The target was a bacterial HTH arsR-type domain-containing protein.

Target sequence: MDEDRAVAALAALAHADRLAAFRALVQAGPEGLPSGVIAERLGAAPTRMSFHLAALERGGLIGSRRDGRRILYAVRYDEMRGLLGFLTEDCCGGRPELCGDLAALVPACGTEEACR

Starting minibinder sequence: SIREFSDEEKDHIFNLMRKRISELAKKYGLVDGKGRELDADYMASSLADITPDGYRVGQEIRLNQ

The predicted pose of the binder on its target:
């Protein structure tokens, strides 16, 4: 992940409601959640939640897919990994064992086609 | 196997993220929803708290696909 993409992602997270929505989607896992469920859990108006989810999607951190007649939002785990790696790119501040442990938690690109 | 990070390791990750977020917020003029300078401590705390769960969930997805 380059600096411009990281900045776009941080800008998308730079709102308490967007950060809370992102955390809810991380906890929901790969199946994701519809916007109405996210709005209900966070006590937000549905139209405001849709706006926040669009901003997160433009920031690259989440994607959407159709599930029947509704849209499900889920975290893009490759983008999340890229952001976290970028924020710790100083080889974990001189602790290279932490960089190795983080990499062991997320599959290398060569083991998964989603790494484009 | 996925391991839990110690409190010391979590603090180290938090400090790295806080430092980098603060640098980027100043360089690019990032602001919160109220137009104030981005709170690097709050964002780093939130992201560091997600980090083990996010990596763990991501690894389960790839292993189960």
């Amino acid at each position: 992940m380059d600096e411009d993409r990281a900045v776009a992602a941080l800008a998308a997270l730079a709102h308490a409601d967007r950060l809370a929505a992102f955390r809810a989607l991380v906890q929901a896992g790969p199946e994701g959640l519809p916007s109405g469920v996210i709005a209900e859990r966070l006590g937000a108006a549905p139209t405001r939640m849709s706006f926040h989810l669009a901003a997160l999607e433009r920031g690259g951190l989440i994607g959407s897919r159709r599930d029947g007649r509704r849209i499900l939002y889920a975290v893009r785990y490759d983008e999340m990994r890229g952001l976290l790696g970028f924020l710790t790119e100083d080889c974990c501040g001189g602790r290279p064992e932490l960089c190795g442990d983080l990499a062991a938690l997320v599959p290398a690109c060569g083991t998964e086609e989603a790494c484009r | 196997s996925i391991r839990e990070f110690s409190d010391e390791e979590k603090d180290h990750i938090f400090n790295l993220m806080r430092k980098r977020i603060s640098e980027l917020a100043k360089k690019y003029g990032l602001v919160d929803g109220k137009g104030r300078e981005l709170d690097a401590d709050y964002m780093a705390s939130s992201l560091a708290d997600i980090t083990p769960d996010g990596y763990r969930v991501g690894q389960e997805i790839r292993l189960n696909q």

All structures and binding outcomes here were predicted computationally, and none was measured.

## Round 1

The binder took L16->M in helix 1 and Y42->R in helix 2, where the old residues had rested on target T88 and L19, respectively. Predicted affinity held, and the starting design remained the running best. M16 kept target T88 and reached C91, while R42 only grazed target A16 and L19. A small gain may have offset a small loss.

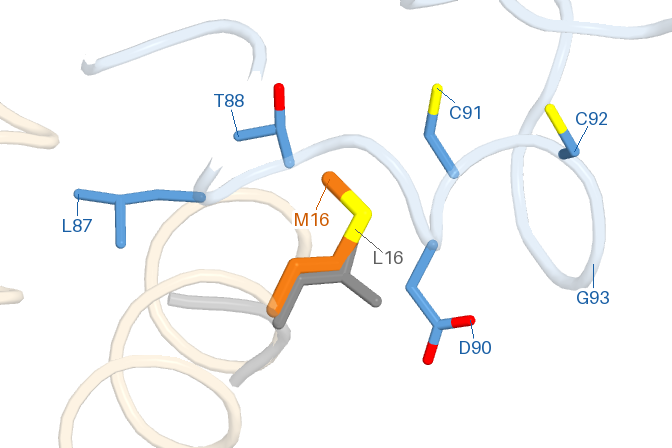
Binder L16->M, with the old side chain gray, the new one orange, and target residues including T88 and C91 blue. Dashes in these pictures mark polar contacts in a single prediction; the discussion ignores those that don't recur across predictions.

## Round 2

The swaps were H12->I and G54->A. H12 had lain against target R95 and L98, and G54 had skimmed target V26, Y77 and M80. Modelled binding was preserved, and neither swap was kept. The new methyl of A54 met target M80, but I12 found no steady partner, and binder E8 lost its salt bridge to target R95.

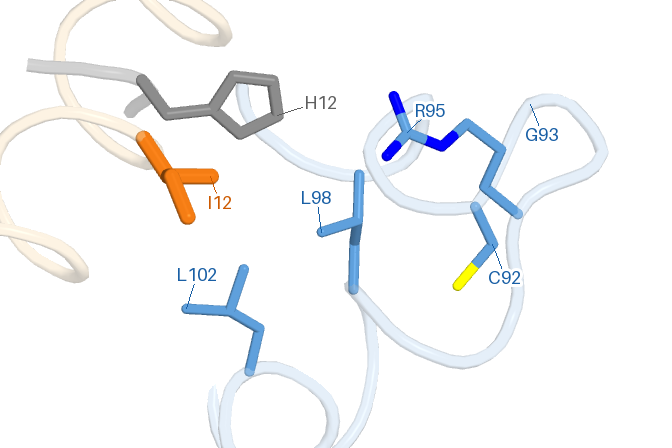
Binder H12->I near target C92, R95 and L98.

## Round 3

R20->M replaced an arginine that had bridged to target E3 and E89 and leaned on F86 and L87. Y55->L replaced a ring lying on target L105 and V106. Predicted binding was sharply reduced, and the pair was dropped. The variant could not be placed reliably, so loss of the salt bridges was only a candidate explanation.

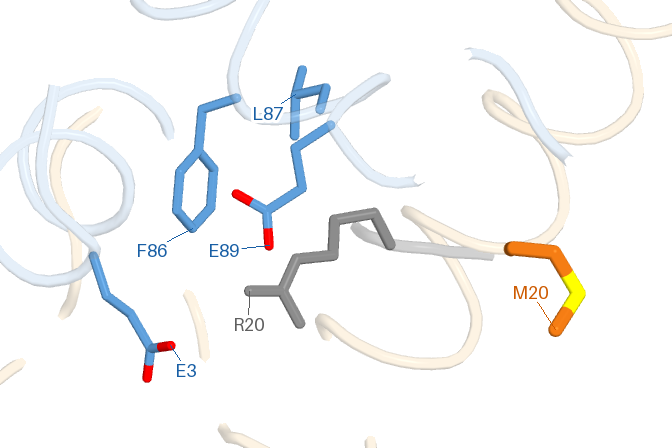
Binder R20->M, laid onto the earlier pose near target E3, F86, L87 and E89.

## Round 4

The same two residues, with the same partners, underwent R20->K and Y55->M. Against the running best, computed affinity was similar, and nothing was carried forward. K20 kept target F86 and L87 without either salt bridge, and M55 kept target L105. The bridges therefore seemed dispensable, which weakened that explanation for round 3.

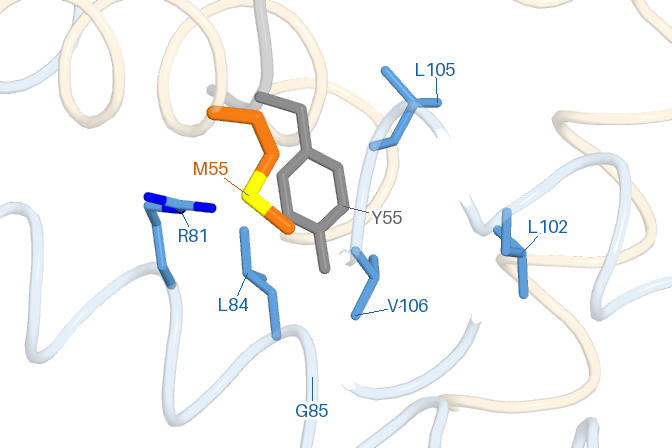
Binder Y55->M near target L102, L105 and V106.

## Round 5

M17->Y altered a helix 1 residue set against target L84, L87 and T88, and G54->A returned beside target M80. Predicted affinity increased, and this became the running best. Y17 kept the same partners, A54 touched target M80, and binder D53 gained a hydrogen bond to target Q27. The ring probably filled the leucine-rich patch more fully, although neither swap was tested alone.

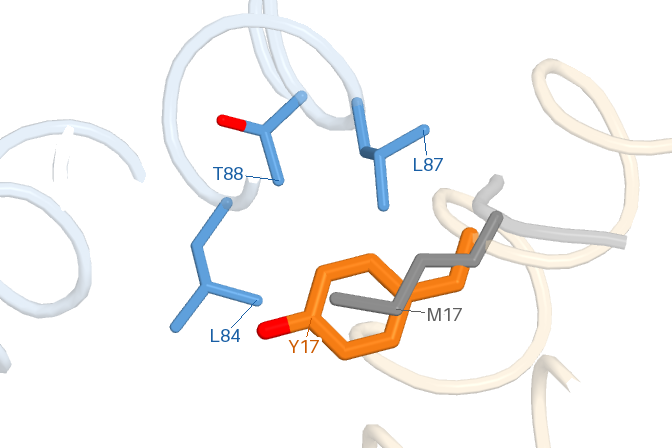
Binder M17->Y near target L84, L87 and T88.

## Round 6

K27->M removed a lysine paired with target E3, and I50->D replaced an isoleucine nestled against target F22, R23 and V26. Modelled binding was severely impaired, and both were discarded. No dependable pose emerged. Burying a carboxylate in a largely nonpolar site was a plausible cost, since it must shed its water to fit.

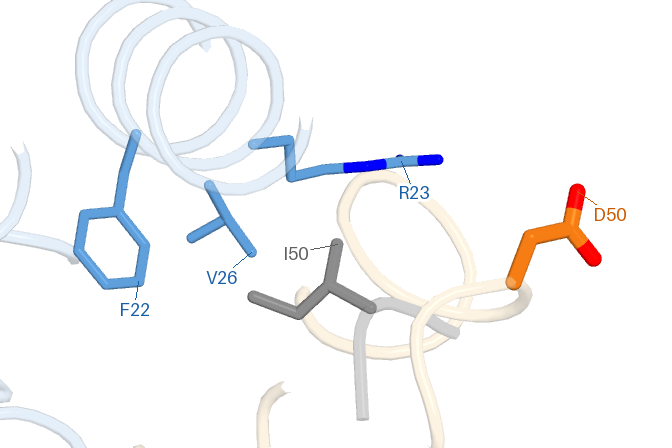
Binder I50->D, laid onto the earlier pose near target F22, R23 and V26.

## Round 7

I13->L changed a helix 1 residue touching target L102, and G58->A changed a helix 2 glycine with no steady partner. Predicted binding improved, and both swaps joined the running best. L13 lay on target L98, A58 reached target L105, and binder D53 formed a salt bridge with target R23. Both new residues also favor helices more than those they replaced, which may have steadied the binder.

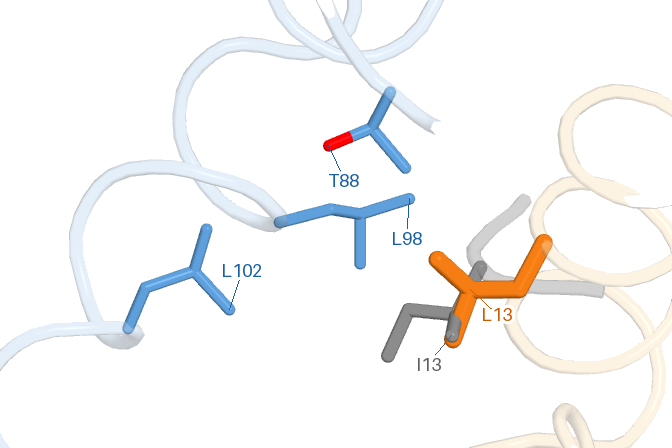
Binder I13->L near target T88, L98 and L102.

## Round 8

R3->Y and E8->K replaced residues near the binder's N terminus that had formed salt bridges with target D101 and R95, respectively. Computed affinity was similar, so the running best stood. Neither new residue made lasting contact, the pose shifted, and binder L16 picked up target C91. These outlying charge pairs apparently contributed little, or the new pose compensated.

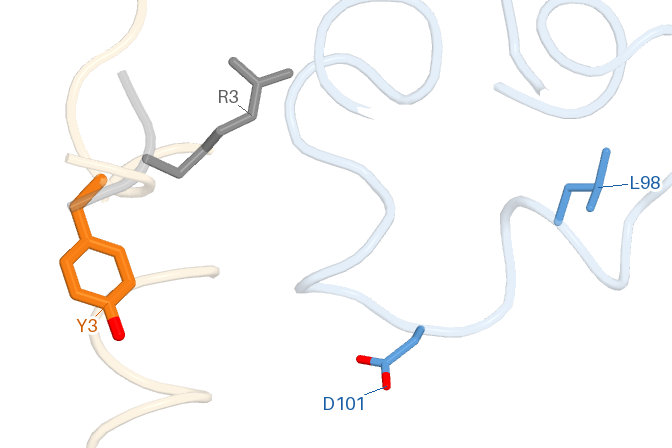
Binder R3->Y near target L98 and D101.

## Round 9

The swaps were F5->Y, at a loop residue just brushing target L98, and L16->F, at a residue resting on target T88 and C92. Predicted affinity decreased, and the pair was dropped. Y5 met target D101 and F16 spread over target T88, D90 and C91, while binder V57 lost target Q27. Rings beside acidic residues may have been a poor match, but the contacts gave no clear cause.

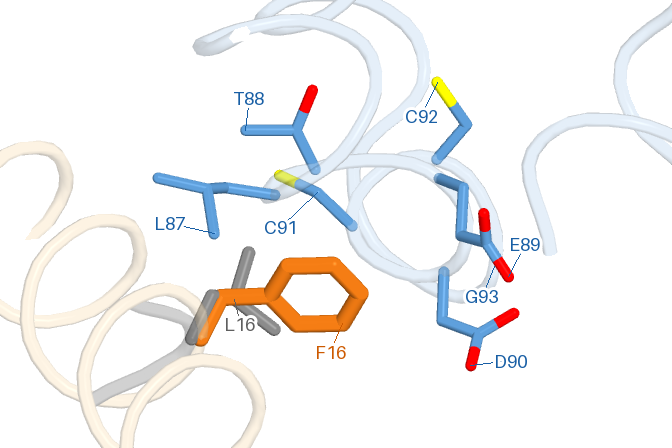
Binder L16->F near target T88, D90, C91 and C92.

## Round 10

H12->S shortened a residue that had hydrogen-bonded to the backbone of target C92 and touched R95 and L98. V57->Y enlarged one lying on target Q27. Modelled binding was preserved, and neither was adopted. S12 only skimmed target L102, whereas Y57 covered target G29, P30 and Y77. Gains on helix 2 possibly balanced losses on helix 1.

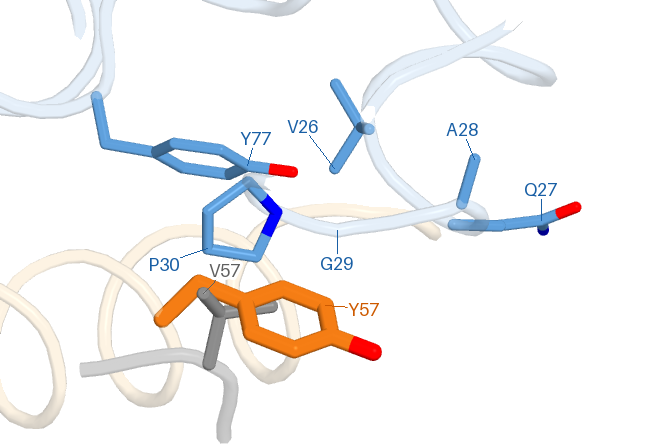
Binder V57->Y near target G29, P30 and Y77, with the old binder laid onto the new pose.

## Round 11

L47->V, A54->V and Q65->N came together. L47 had grazed target L13 and L87, A54 had sat on target M80, and terminal Q65 had brushed target A108. Predicted binding was reduced, and the running best stayed. V47 made only faint contact and N65 nothing steady, while V54 touched target V26, M80 and L84. Binder D53 lost its bridge to target R23. The β-branched valines may have suited helix 2 poorly despite the added contact.

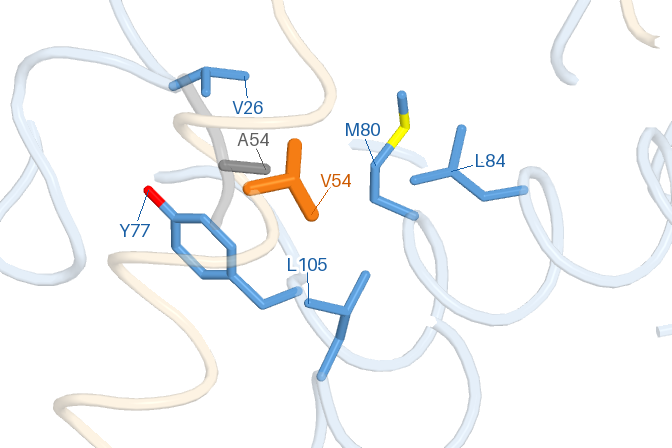
Binder A54->V near target V26, M80 and L84.

## Round 12

R20->K was combined with E23->I in helix 1 and E37->P in the connecting loop. R20 had lain on target F86 and L87 and bridged to E89, while neither binder glutamate had a steady partner. Computed affinity was higher, making this the running best. K20 kept the arginine's contacts, and I23 and P37 stayed off the target, so the contacts did not explain the gain. A stiffer loop or less negative charge near an acidic target surface might have helped.

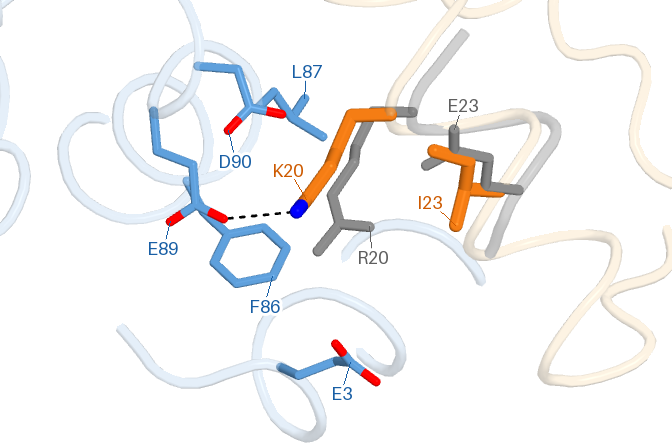
Binder R20->K and E23->I, with target F86, L87, E89 and D90.

## Round 13

K20->F replaced the lysine at target F86, L87 and E89, and V31->I enlarged a loop residue at the edge of target A14. Predicted affinity fell steeply, and both were discarded. The binder had no trustworthy placement. A rigid nonpolar ring may have fitted badly beside target E89, though V31->I could not be cleared.

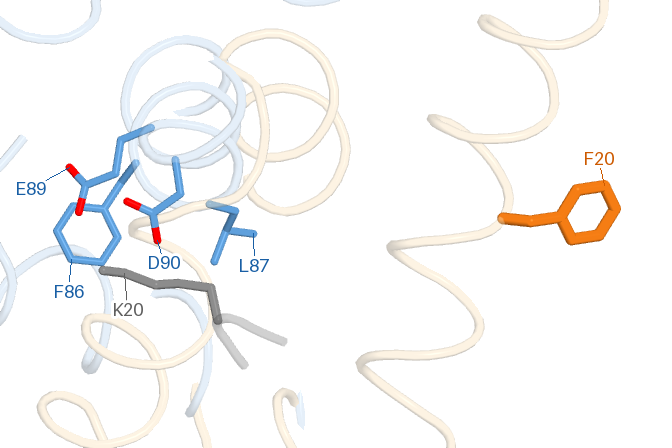
Binder K20->F, laid onto the earlier pose near target F86, L87 and E89.

## Round 14

The swaps were R3->H and Y28->F. R3 had paired with target D101, and Y28 had rested on target E3 and V7, hydrogen-bonding to E3. Modelled binding was impaired, and neither was kept. H3 lost the salt bridge, and F28 kept the packing without the hydrogen bond. Because round 8 had tolerated losing that bridge, the missing hydroxyl seemed the likelier cause.

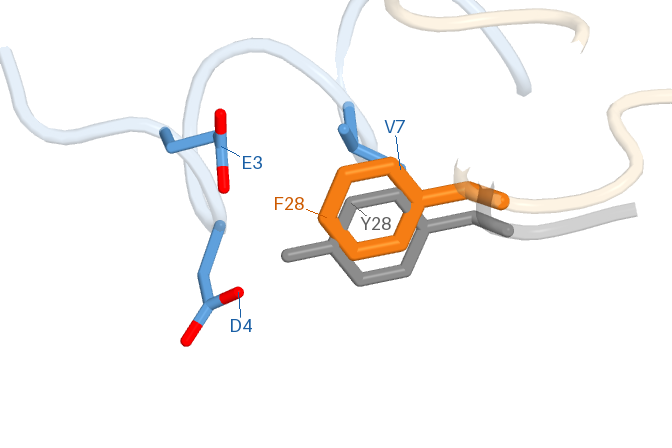
Binder Y28->F near target E3, D4 and V7.

## Round 15

D32->Y changed a loop residue that had scarcely reached target A14, and I50->D again replaced the isoleucine on target F22, R23 and V26. Predicted binding was greatly reduced, and the pair was dropped. Y32 lay on target A14 and H15. D50 bridged to target R23 and kept V26 but lost F22. Two steep falls sharing I50->D suggested that a charge pair could not replace nonpolar packing here.

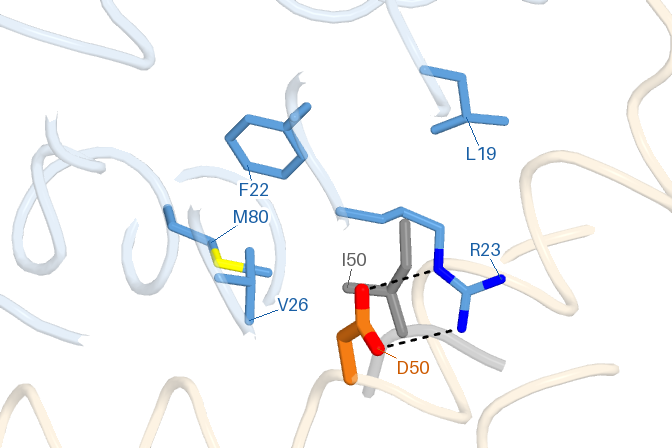
Binder I50->D near target F22, R23 and V26.

## Round 16

S22->A in helix 1 and P52->A in helix 2 changed residues with no lasting target contact. Computed affinity was higher, and the variant became the running best. Neither alanine touched the target steadily, but binder M43 gained target L19 and binder T51 gained target L84, while some other contacts lapsed. The benefit was probably indirect, since alanine favors helices and proline interrupts their backbone hydrogen bonds.

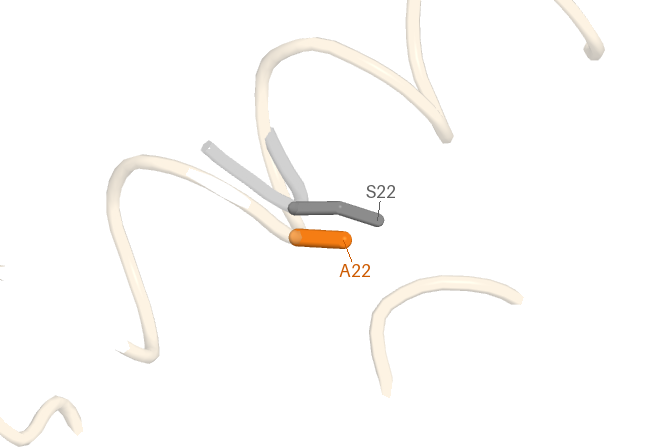
Binder S22->A, with no target residue close enough to be drawn.

## Round 17

K20->N, Y28->W and Y42->H were made together. K20 had engaged target F86, L87 and E89, Y28 target E3 and V7, and Y42 target L19. Predicted affinity held, and the running best stood. N20 hydrogen-bonded to the backbone of target L87, W28 kept both the packing and the bond to target E3, and H42 only grazed target L19. Tryptophan's ring NH plausibly stood in for the tyrosine hydroxyl.

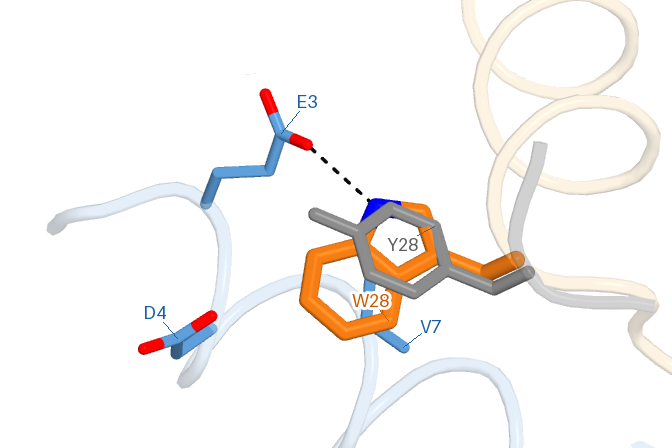
Binder Y28->W near target E3, D4 and V7.

## Round 18

E9->D shortened a residue lying on target L98 near the like-charged D101, and L47->Q replaced a leucine now resting on target L84. Modelled binding was severely impaired, and both were discarded. Neither new residue held a contact, the pose moved, and binder I21 lost target L10. A polar amide may have disrupted the nonpolar center of the interface, although E9->D could have shared the blame.

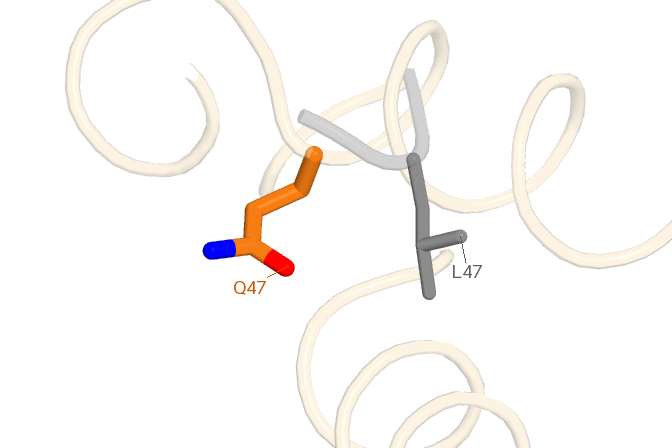
Binder L47->Q, with the old binder laid onto the new pose and no target residue close enough to be drawn.

## Round 19

K20->Y replaced the lysine on target F86, L87 and E89, and L30->Y replaced a loop leucine lightly touching target V7 and L10. Predicted binding was reduced, and neither was kept. Y20 retained its neighbors, trading the salt bridge for a hydrogen bond to target E89. Y30 found no steady partner, and binder G33 lost its backbone hydrogen bond to target A14. Either the ring at position 20 or a disturbed loop could have been responsible.

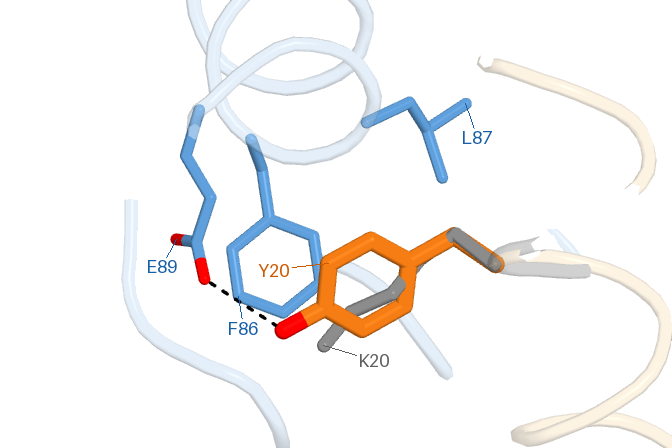
Binder K20->Y near target F86, L87 and E89.

## Final design

The overall best came from round 16 and carried I13->L, M17->Y, R20->K, S22->A, E23->I, E37->P, P52->A, G54->A and G58->A. It was predicted to bind far better than the start, with a confidently modelled interface.

Final sequence: SIREFSDEEKDHLFNLYRKKIAILAKKYGLVDGKGRPLDADYMASSLADITADAYRVAQEIRLNQ

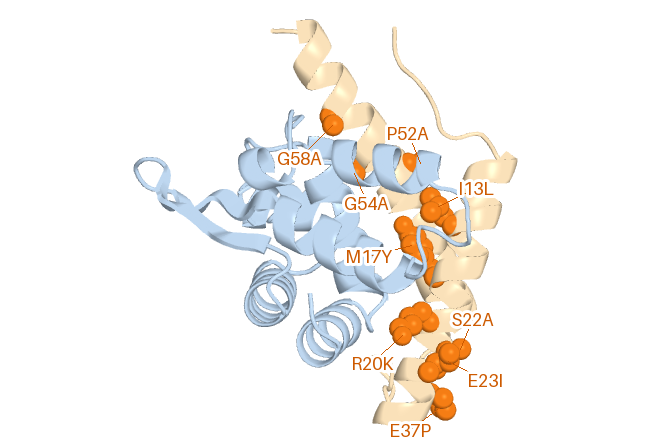
The whole final complex, with the target pale blue, the binder pale orange, and side chains that differ from the start as orange spheres.

## What the target wanted

The predictions favored two helices presenting a nonpolar face edged with polar contacts. Because swaps came in groups, preferences at single positions remained inferences.

On binder helix 1, Y17 and I21 covered the patch formed by target L10, L84, L87 and T88. Position 20 suited a polar, nonaromatic side chain: arginine, lysine and asparagine were accommodated, whereas variants with methionine, phenylalanine or tyrosine fared worse. Position 28 suited a ring able to donate a hydrogen bond to target E3. In the loop, binder G33 bonded to the backbone of target A14.

On binder helix 2, the predictions favored nonpolar L47 against target L84, I50 against target F22, R23 and V26, and a small alanine at 54 against target M80. Binder D49 and D53 supplied negative charge beside target R23. Binder positions 12, 42 and 57 were more forgiving, and helix-friendly residues accompanied predicted gains even away from the interface.

The changes to avoid were aspartate at 50, glutamine at 47, paired valines at 47 and 54, and nonpolar or aromatic side chains at 20.